Substitutions in an antibody Fv against a bacterial DUF971 protein

The target is a bacterial DUF971 domain-containing protein: MVTLPTGFELAPQARELILTWTDGEVTRHDYTELRRLCPCANCEIERDKVRQSMGLRIISGTRPHPAAPLLLKVEPVGRYALRFEWEDGHSAGIYPFAFLREHRLE

The starting Fv, with VH and VL each numbered sequentially, is: VH: QVQLVQSGAEVKKPGSSVKVSCKASGGSFSRSVISWVRQAPGQGLEWMGRINLRLDTINYAQKFQGRVTITADKSTSTAYMELSSLRSEDTAVYYCARGRQVKGGVSFDLAYWGQGTLVTVSS VL: DIQMTQSPSSVSASVGDRVTITCRASQGIFAGLAWYQQTPGKAPKLLIYAASKLQSGVPSRFSGSGSGTDFTLTISSLQPEDFATYYCQQYFIVPWTFGPGTKVDIK

The predicted pose of the binder on its target:
Amino acid sequence: MVTLPTGFELAPQARELILTWTDGEVTRHDYTELRRLCPCANCEIERDKVRQSMGLRIISGTRPHPAAPLLLKVEPVGRYALRFEWEDGHSAGIYPFAFLREHRLE
Amino acid sequence: QVQLVQSGAEVKKPGSSVKVSCKASGGSFSRSVISWVRQAPGQGLEWMGRINLRLDTINYAQKFQGRVTITADKSTSTAYMELSSLRSEDTAVYYCARGRQVKGGVSFDLAYWGQGTLVTVSS
Amino acid sequence: DIQMTQSPSSVSASVGDRVTITCRASQGIFAGLAWYQQTPGKAPKLLIYAASKLQSGVPSRFSGSGSGTDFTLTISSLQPEDFATYYCQQYFIVPWTFGPGTKVDIK
Repeated sequence: MVTLPTGFELAPQARELILTWTDGEVTRHDYTELRRLCPCANCEIERDKVRQSMGLRIISGTRPHPAAPLLLKVEPVGRYALRFEWEDGHSAGIYPFAFLREHRLE
Repeated sequence: QVQLVQSGAEVKKPGSSVKVSCKASGGSFSRSVISWVRQAPGQGLEWMGRINLRLDTINYAQKFQGRVTITADKSTSTAYMELSSLRSEDTAVYYCARGRQVKGGVSFDLAYWGQGTLVTVSS
Repeated sequence: DIQMTQSPSSVSASVGDRVTITCRASQGIFAGLAWYQQTPGKAPKLLIYAASKLQSGVPSRFSGSGSGTDFTLTISSLQPEDFATYYCQQYFIVPWTFGPGTKVDIK
């Protein structure tokens, strides 16, 4: 019925979260994308502001982006989600399992 | 088909070190997660640590942090566990173990076990 | 660290009995739980993984249930070869931890 986590691993050199699941799959999650897609209210508001201003900004260049903060801690939330604590101090994001399975590396 | 074959029994003096080997066959060693588990006579199972060979990560149980070193040699498909500063309480059977082959790697449950290596620490 | 407890610590039972062993984690582990059987002088044998999934080659009289913090191993009809010690183990978060074991003796 519900696919649940069975375990996780933090791979700081690769900057990946690895999750294992009851359906036998192993999923990989890049820290940069995971942090960028944080589903907390403040991060959603900031993403909406960026989306609404896209046509008003012209960004050119190939400047490197800063490395994403490390994922430091993974905590269960109820029976449906994980909460992450990041090196930058951010810890407000609650990531449902369906969200995590949707936003994995190919 | 997966087999884990460990080195033979050892008798050690207090204060010395022991290094137990675990040779794997019948699967992809380089993508394996190898755990070490010990069992003192008449006691339960105690997880010591693991090495994830795909990610090159190592995790130790707090009790053994500073005394245990887990390594592997991918060219010989062999994992090693070294325990230093041995005491009589370290007398135990030491096992290596790994998970099932699954899509994307190996599982974290311990489906395959070595035969065990008795380490006796006595004066 | 996650503490694992098991109940009972031992049980005496007859062939054909239904035996139930419980395991409790000090924190939620979702379905990251395995059950092992160990007979004297042998390495542990995986019975159940992911809380409820039967390992290949394990008889169907063994079943596991639960998620979160409370888990159960059931032997529906005890056989003579089931005389052993049974361990639960969480593998959700390192350090991985075993329960203290439940010894099943034939009465």

All the structures and binding outcomes below come from computation, and none has been measured.

Does VL Y91H, in CDR-L3, hurt binding? No, predicted binding is essentially unchanged. The tyrosine rests against target T6, a strand residue. Histidine keeps that contact with a smaller, more polar ring and adds a hydrogen bond to the T6 backbone. The bond brings no clear gain, perhaps because both partners must give up bonds to water to form it. The starting Fv remains the parent sequence, the best design so far and the one on which the next mutant is built.

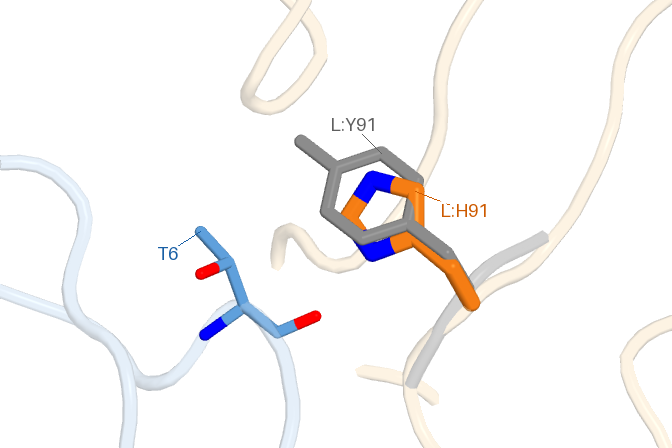
VL Y91H beside target T6, with the old side chain in gray, the new one in orange and the target in blue. The close-ups each come from a single predicted structure, whose polar contacts are dashed; a bond that most other predictions lack is treated as absent in the text.

Had the binder carried VL F92I, in CDR-L3, would it hold the target more firmly? No, less firmly, according to the prediction. Phenylalanine lies against target G7, F8 and P76, and its backbone forms a hydrogen bond with that of F8. Isoleucine preserves the bond but touches target P5, T6 and F8, letting go of G7 and P76. A short, branched side chain seems unable to span the surface that the flat ring covers, and VL F92 stays.

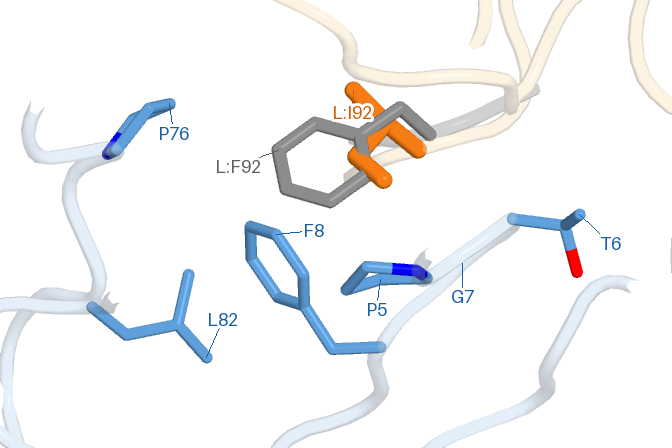
VL F92I with target P5, T6, G7, F8, P76 and L82.

Does VH L55I, in CDR-H2, weaken or strengthen the grip on the target? Neither, as the modelled grip is much the same. Leucine contacts target E9 and A11, and isoleucine keeps both while also reaching I18. Elsewhere, VL K53 loses its contact with target T22. These equally sized hydrophobic side chains appear to suit the strand surface about equally well, and the parent sequence keeps leucine.

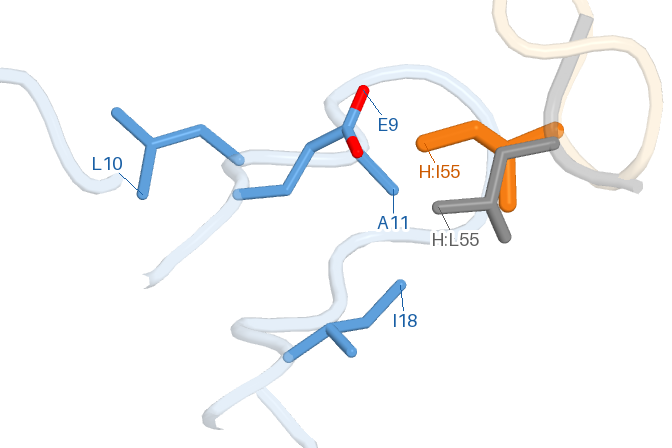
VH L55I with target E9, L10, A11 and I18.

What is the expected outcome of VL F92L relative to the parent sequence? Binding is likely impaired. Leucine lies along target P5, T6, G7 and F8, but lacks the phenylalanine's contact with P76 and its backbone hydrogen bond to F8. VL K53 also leaves target T22, and although VL I93 picks up target P76, this does not rescue the mutant. Both aliphatic replacements at VL 92 fall short of that proline, which suggests that the ring's reach and shape matter beyond simple hydrophobicity. The substitution is dropped.

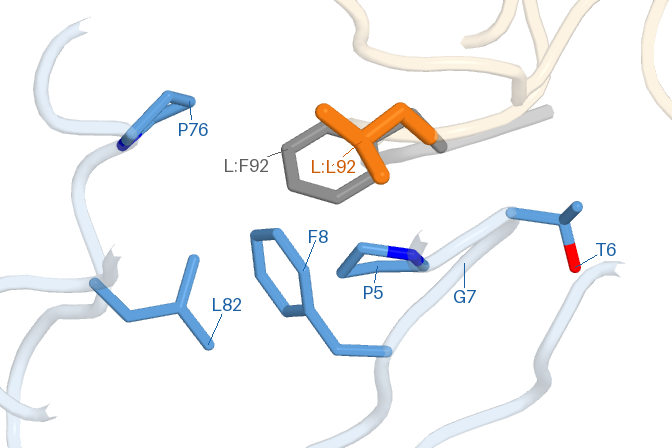
VL F92L among target P5, T6, G7, F8, P76 and L82.

Is VL G28D, in CDR-L1, harmful to binding? No, computed binding stays about level. Glycine only grazes target P76, whereas aspartate makes fuller contact with it. A proline ring offers a carboxylate neither an opposite charge nor a conventional hydrogen bond donor, which may be why the added contact is worth so little. Glycine is retained.

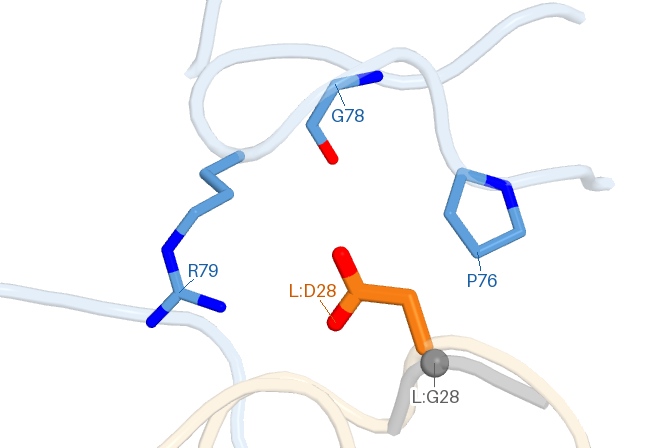
VL G28D near target P76, G78 and R79.

With VH T57Q in CDR-H2, would the binder hold on more firmly? No, it is predicted to hold about as firmly as before. Threonine forms a hydrogen bond with target E9. The longer glutamine keeps it, adds another to the backbone of target L10 and touches A11, while VH K103 gains a contact with target E25. The richer contacts do not explain the flat result, though ordering a flexible side chain may carry a cost. The parent sequence is unchanged.

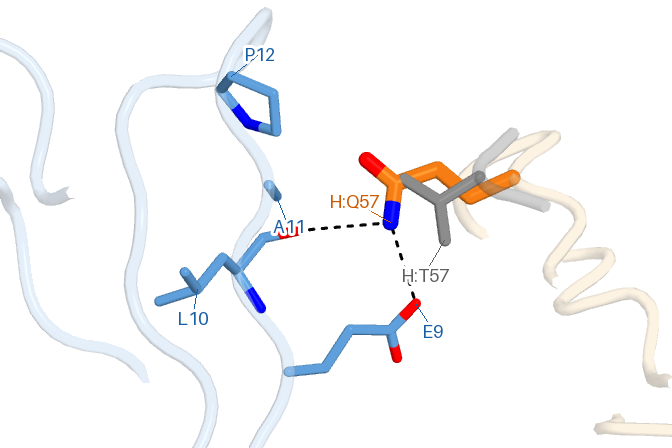
VH T57Q with target E9, L10, A11 and P12.

Does VH R50I, in CDR-H2, loosen or tighten the grip? It loosens the predicted grip. Arginine forms a salt bridge with target E9, the glutamate that also takes hydrogen bonds from VH N52 and VH T57. Isoleucine is short and nonpolar and makes no lasting contact with the target. The likely cost is that an acidic group within the interface loses a polar partner, so arginine stays.

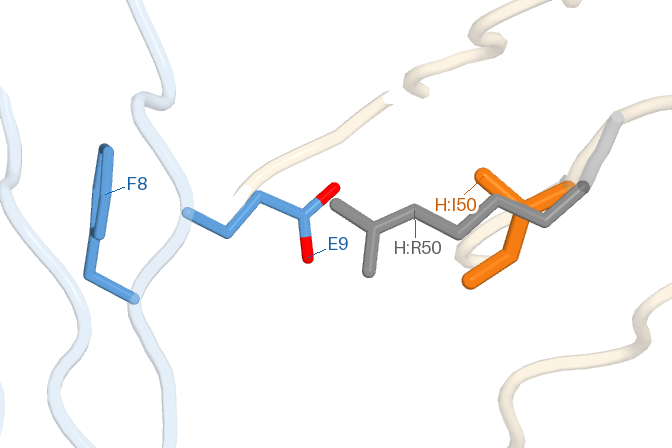
VH R50I with target F8 and E9.

How is VL F30L, in CDR-L1, expected to bind relative to the parent sequence? It is likely to bind better. Phenylalanine contacts target P5, P76, R79, L82 and F97, while leucine keeps only P5, P76 and the helix residue F97. The shorter list does not itself explain the gain. One possibility is that leucine fits more comfortably among the prolines and the aromatic ring, preserving the hydrophobic contact with less crowding. This mutant becomes the parent sequence.

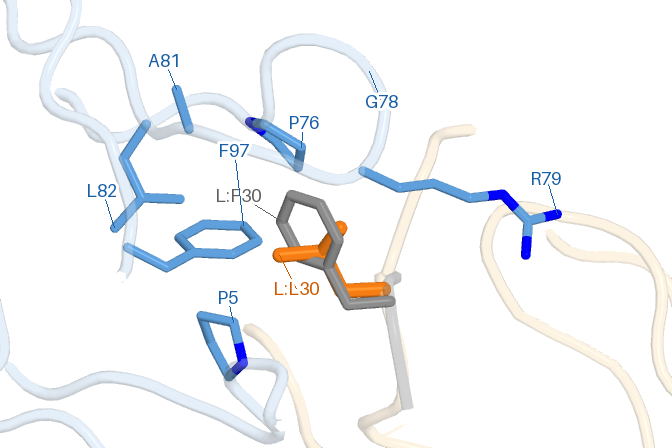
VL F30L among target residues including P5, P76, R79, L82 and F97.

Does VL I93Q, in CDR-L3, hurt binding? No, it is predicted to help. Isoleucine and glutamine both lie against target F8, and no new hydrogen bond appears, so the contacts leave the improvement unexplained. If the position is partly exposed, glutamine could lay its methylene groups on the ring while turning its amide toward water. The substitution is carried forward, and the parent sequence now holds VL F30L and VL I93Q.

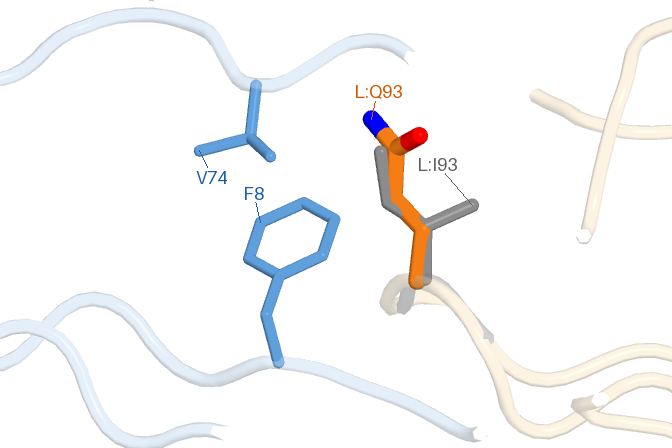
VL I93Q with target F8 and V74.

Had VH R50H been introduced into this parent sequence, would the hold be firmer? No, the modelled hold is about as firm as before. The salt bridge to target E9 gives way to a hydrogen bond from histidine. VH N59 also gains a hydrogen bond to E9, and VH T57 comes against target A11. Set beside the earlier isoleucine mutant, this suggests that the glutamate needs polar partners, but that hydrogen bonds can stand in for the charge pair. Arginine is kept.

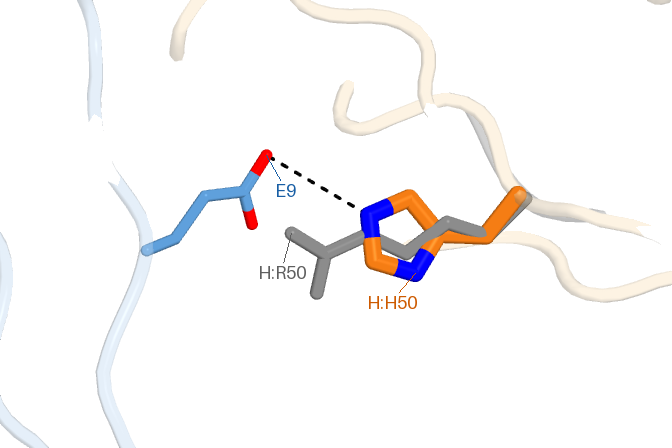
VH R50H beside target E9.

Does VL K53S, in CDR-L2, weaken or strengthen the grip? Neither, since the computed grip hardly changes. Lysine leans on T22 in a target loop, and the much shorter serine has no persistent contact with the target. The lysine's contact therefore appears to contribute little, as does its positive charge. With nothing gained, the parent sequence stands.

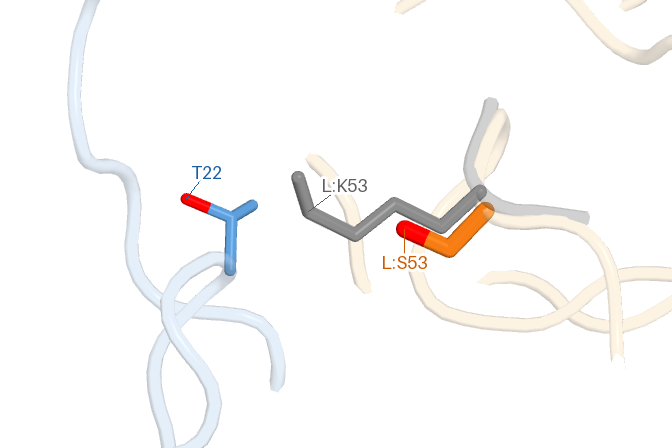
VL K53S beside target T22.

What outcome is expected for VH V102N, in CDR-H3, against the parent sequence? Binding is likely comparable. Valine sits against target G24, which the more polar asparagine only brushes. The mutant also loses the backbone hydrogen bond between VH K103 and target V26, along with the contact between VH F108 and target F8. This loop seems able to loosen a little without a clear penalty. Valine remains.

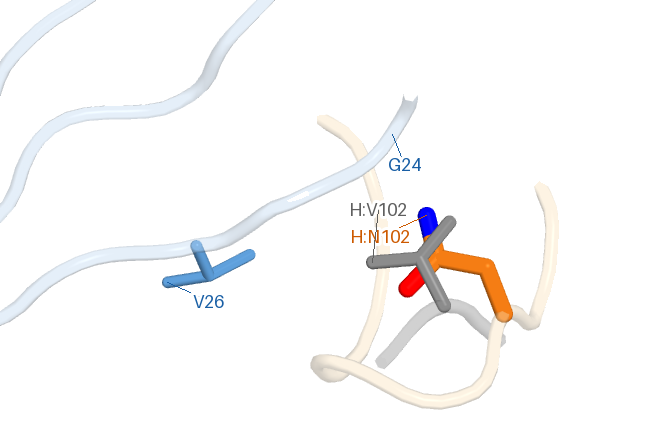
VH V102N with target G24 and V26.

Does binding suffer with VL G32L, in CDR-L1? Yes, predicted binding is far worse. Glycine lies just within reach of target P5 and T6. Leucine makes contact with T6, but the binder shifts on the target. VL A31 loses target L4, VH F108 loses target T20, and VH K103 loses its backbone bond to target V26. Losses across both chains suggest that there is no room for a bulky side chain here, and that glycine lets the loop approach closely. The mutant is discarded.

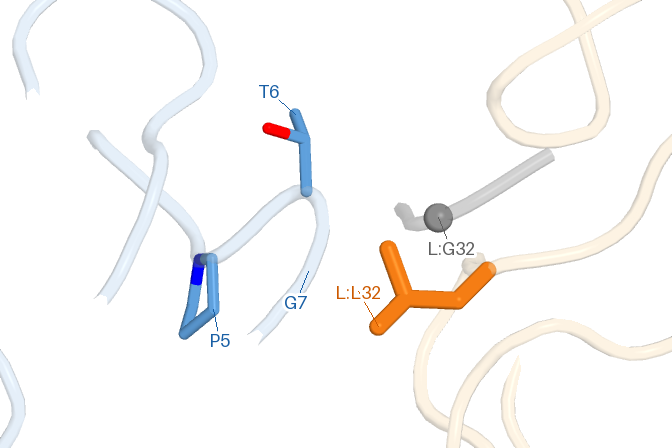
VL G32L with target P5, T6 and G7.

Would the binder hold more firmly with VL Y91W in CDR-L3? No, it is expected to hold less firmly. Tryptophan keeps the tyrosine's contact with target T6 and adds hydrogen bonds to both its backbone and its side chain, while VH L55 loses contact with target E9. As with histidine at this position, extra bonding to T6 brings no benefit. The larger indole may be harder to accommodate than either single ring, and tyrosine stays.

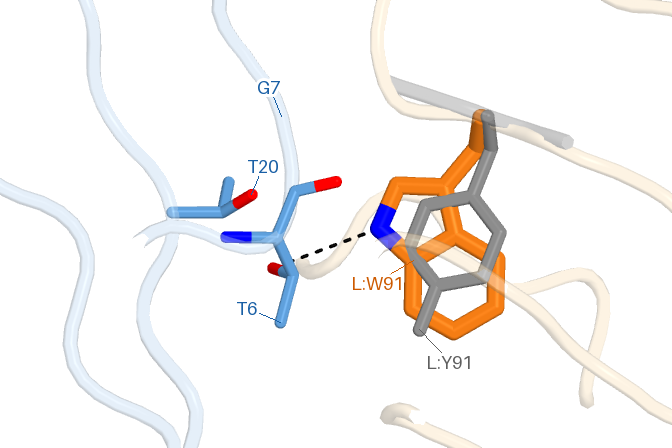
VL Y91W with target T6, G7 and T20.

Is the grip weakened or strengthened by VH R54W, in CDR-H2? Neither, for the predicted grip is essentially the same. Arginine sits near target R28, putting like charges close together. Tryptophan removes that pairing and settles against the hydrophobic target residues I18 and V26. Both changes look favorable, so the contacts do not account for the result, although water may already screen the repulsion. The substitution is not carried forward.

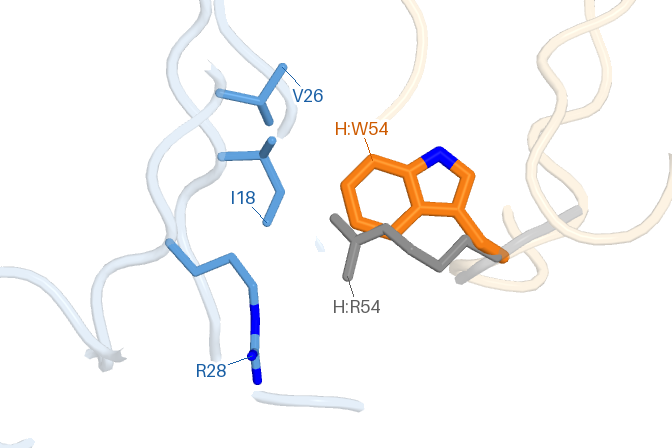
VH R54W with target I18, V26 and R28.

How should VH K103S, in CDR-H3, compare with the parent sequence? Its binding is predicted to be comparable. The lysine's backbone forms a hydrogen bond with the backbone of target V26, whereas serine only skims target G24, E25 and V26. As in the VH V102N mutant, losing this bond has little effect, which suggests that it is not a main anchor. Lysine is retained.

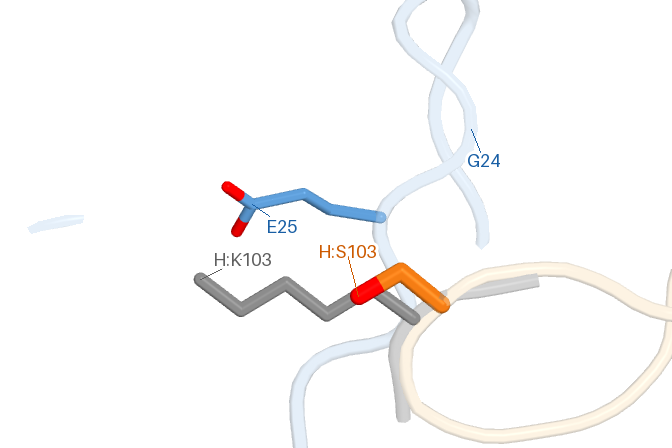
VH K103S near target G24 and E25.

Does VH G105A, in CDR-H3, hurt binding? No, modelled binding is essentially unchanged. The added methyl group turns a glancing approach to target V26 into a hydrophobic contact. Meanwhile VH L55 loses target I18, and VH K103 loses its backbone bond to V26. The small gain and the losses may offset each other, and the parent sequence keeps glycine.

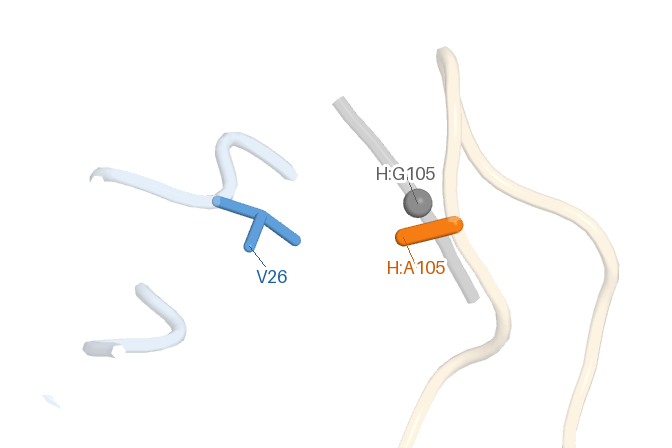
VH G105A beside target V26.

Had the substitution been VH G104A, one position earlier, would the binder hold more firmly? No, about as firmly as before in the prediction. Alanine again rests on target V26, which glycine scarcely reaches. VH L55 loses target I18, VH K103 loses its backbone bond to V26, and VH F108 loses target F8. A methyl group here appears to redistribute contacts without improving the overall fit, so it is not adopted.

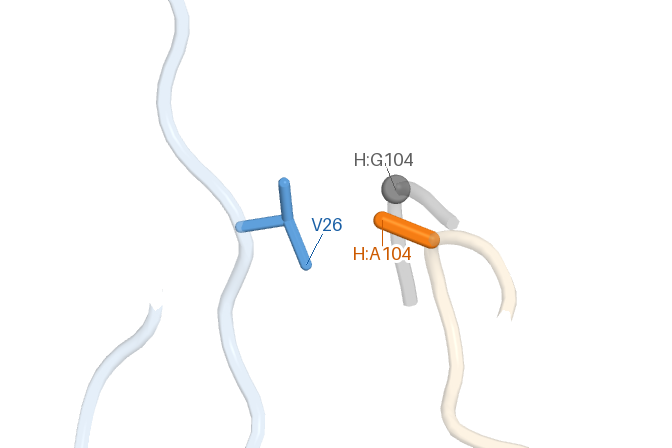
VH G104A beside target V26.

The best design overall carries VL F30L and VL I93Q. It is predicted to bind far better than the starting Fv, and its interface is modelled with confidence.

Its sequence is: VH: QVQLVQSGAEVKKPGSSVKVSCKASGGSFSRSVISWVRQAPGQGLEWMGRINLRLDTINYAQKFQGRVTITADKSTSTAYMELSSLRSEDTAVYYCARGRQVKGGVSFDLAYWGQGTLVTVSS VL: DIQMTQSPSSVSASVGDRVTITCRASQGILAGLAWYQQTPGKAPKLLIYAASKLQSGVPSRFSGSGSGTDFTLTISSLQPEDFATYYCQQYFQVPWTFGPGTKVDIK

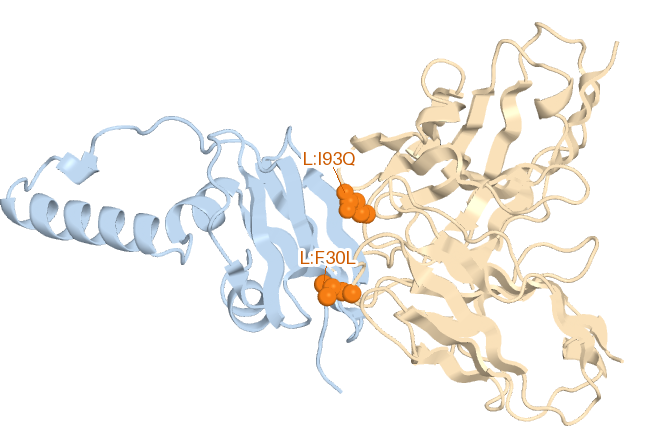
The whole final complex, with the target in pale blue, the binder in pale orange and the side chains changed by VL F30L and VL I93Q as orange spheres.

The predictions favor a binder whose VL loops fit closely around target P5 through F8 and P76. At VL 30 they prefer leucine to phenylalanine against target P5, P76 and F97, and at VL 93 they prefer glutamine to isoleucine beside target F8. VL 92 does best with phenylalanine, which spans target G7, F8 and P76. VL 91 accepts a single ring, tyrosine or histidine, against target T6, and VL 32 is best left as glycine.

In VH, the predictions favor polar partners around target E9, with arginine or histidine at VH 50 and threonine or glutamine at VH 57, alongside leucine or isoleucine at VH 55. VH N52, VH F108 and VL A31 also contact the target in both the starting and final models, but no mutant tests their preferences. The substitutions tried at VL 28, VL 53, VH 54 and VH 102 through 105 make little predicted difference.

The changes to avoid, by these predictions, are bulk at VL 32 above all, then tryptophan at VL 91, leucine or isoleucine at VL 92, and a nonpolar residue such as isoleucine at VH 50. Added contacts and hydrogen bonds are a poor guide by themselves on this target, where the substitutions that improve predicted binding reach no new target residue.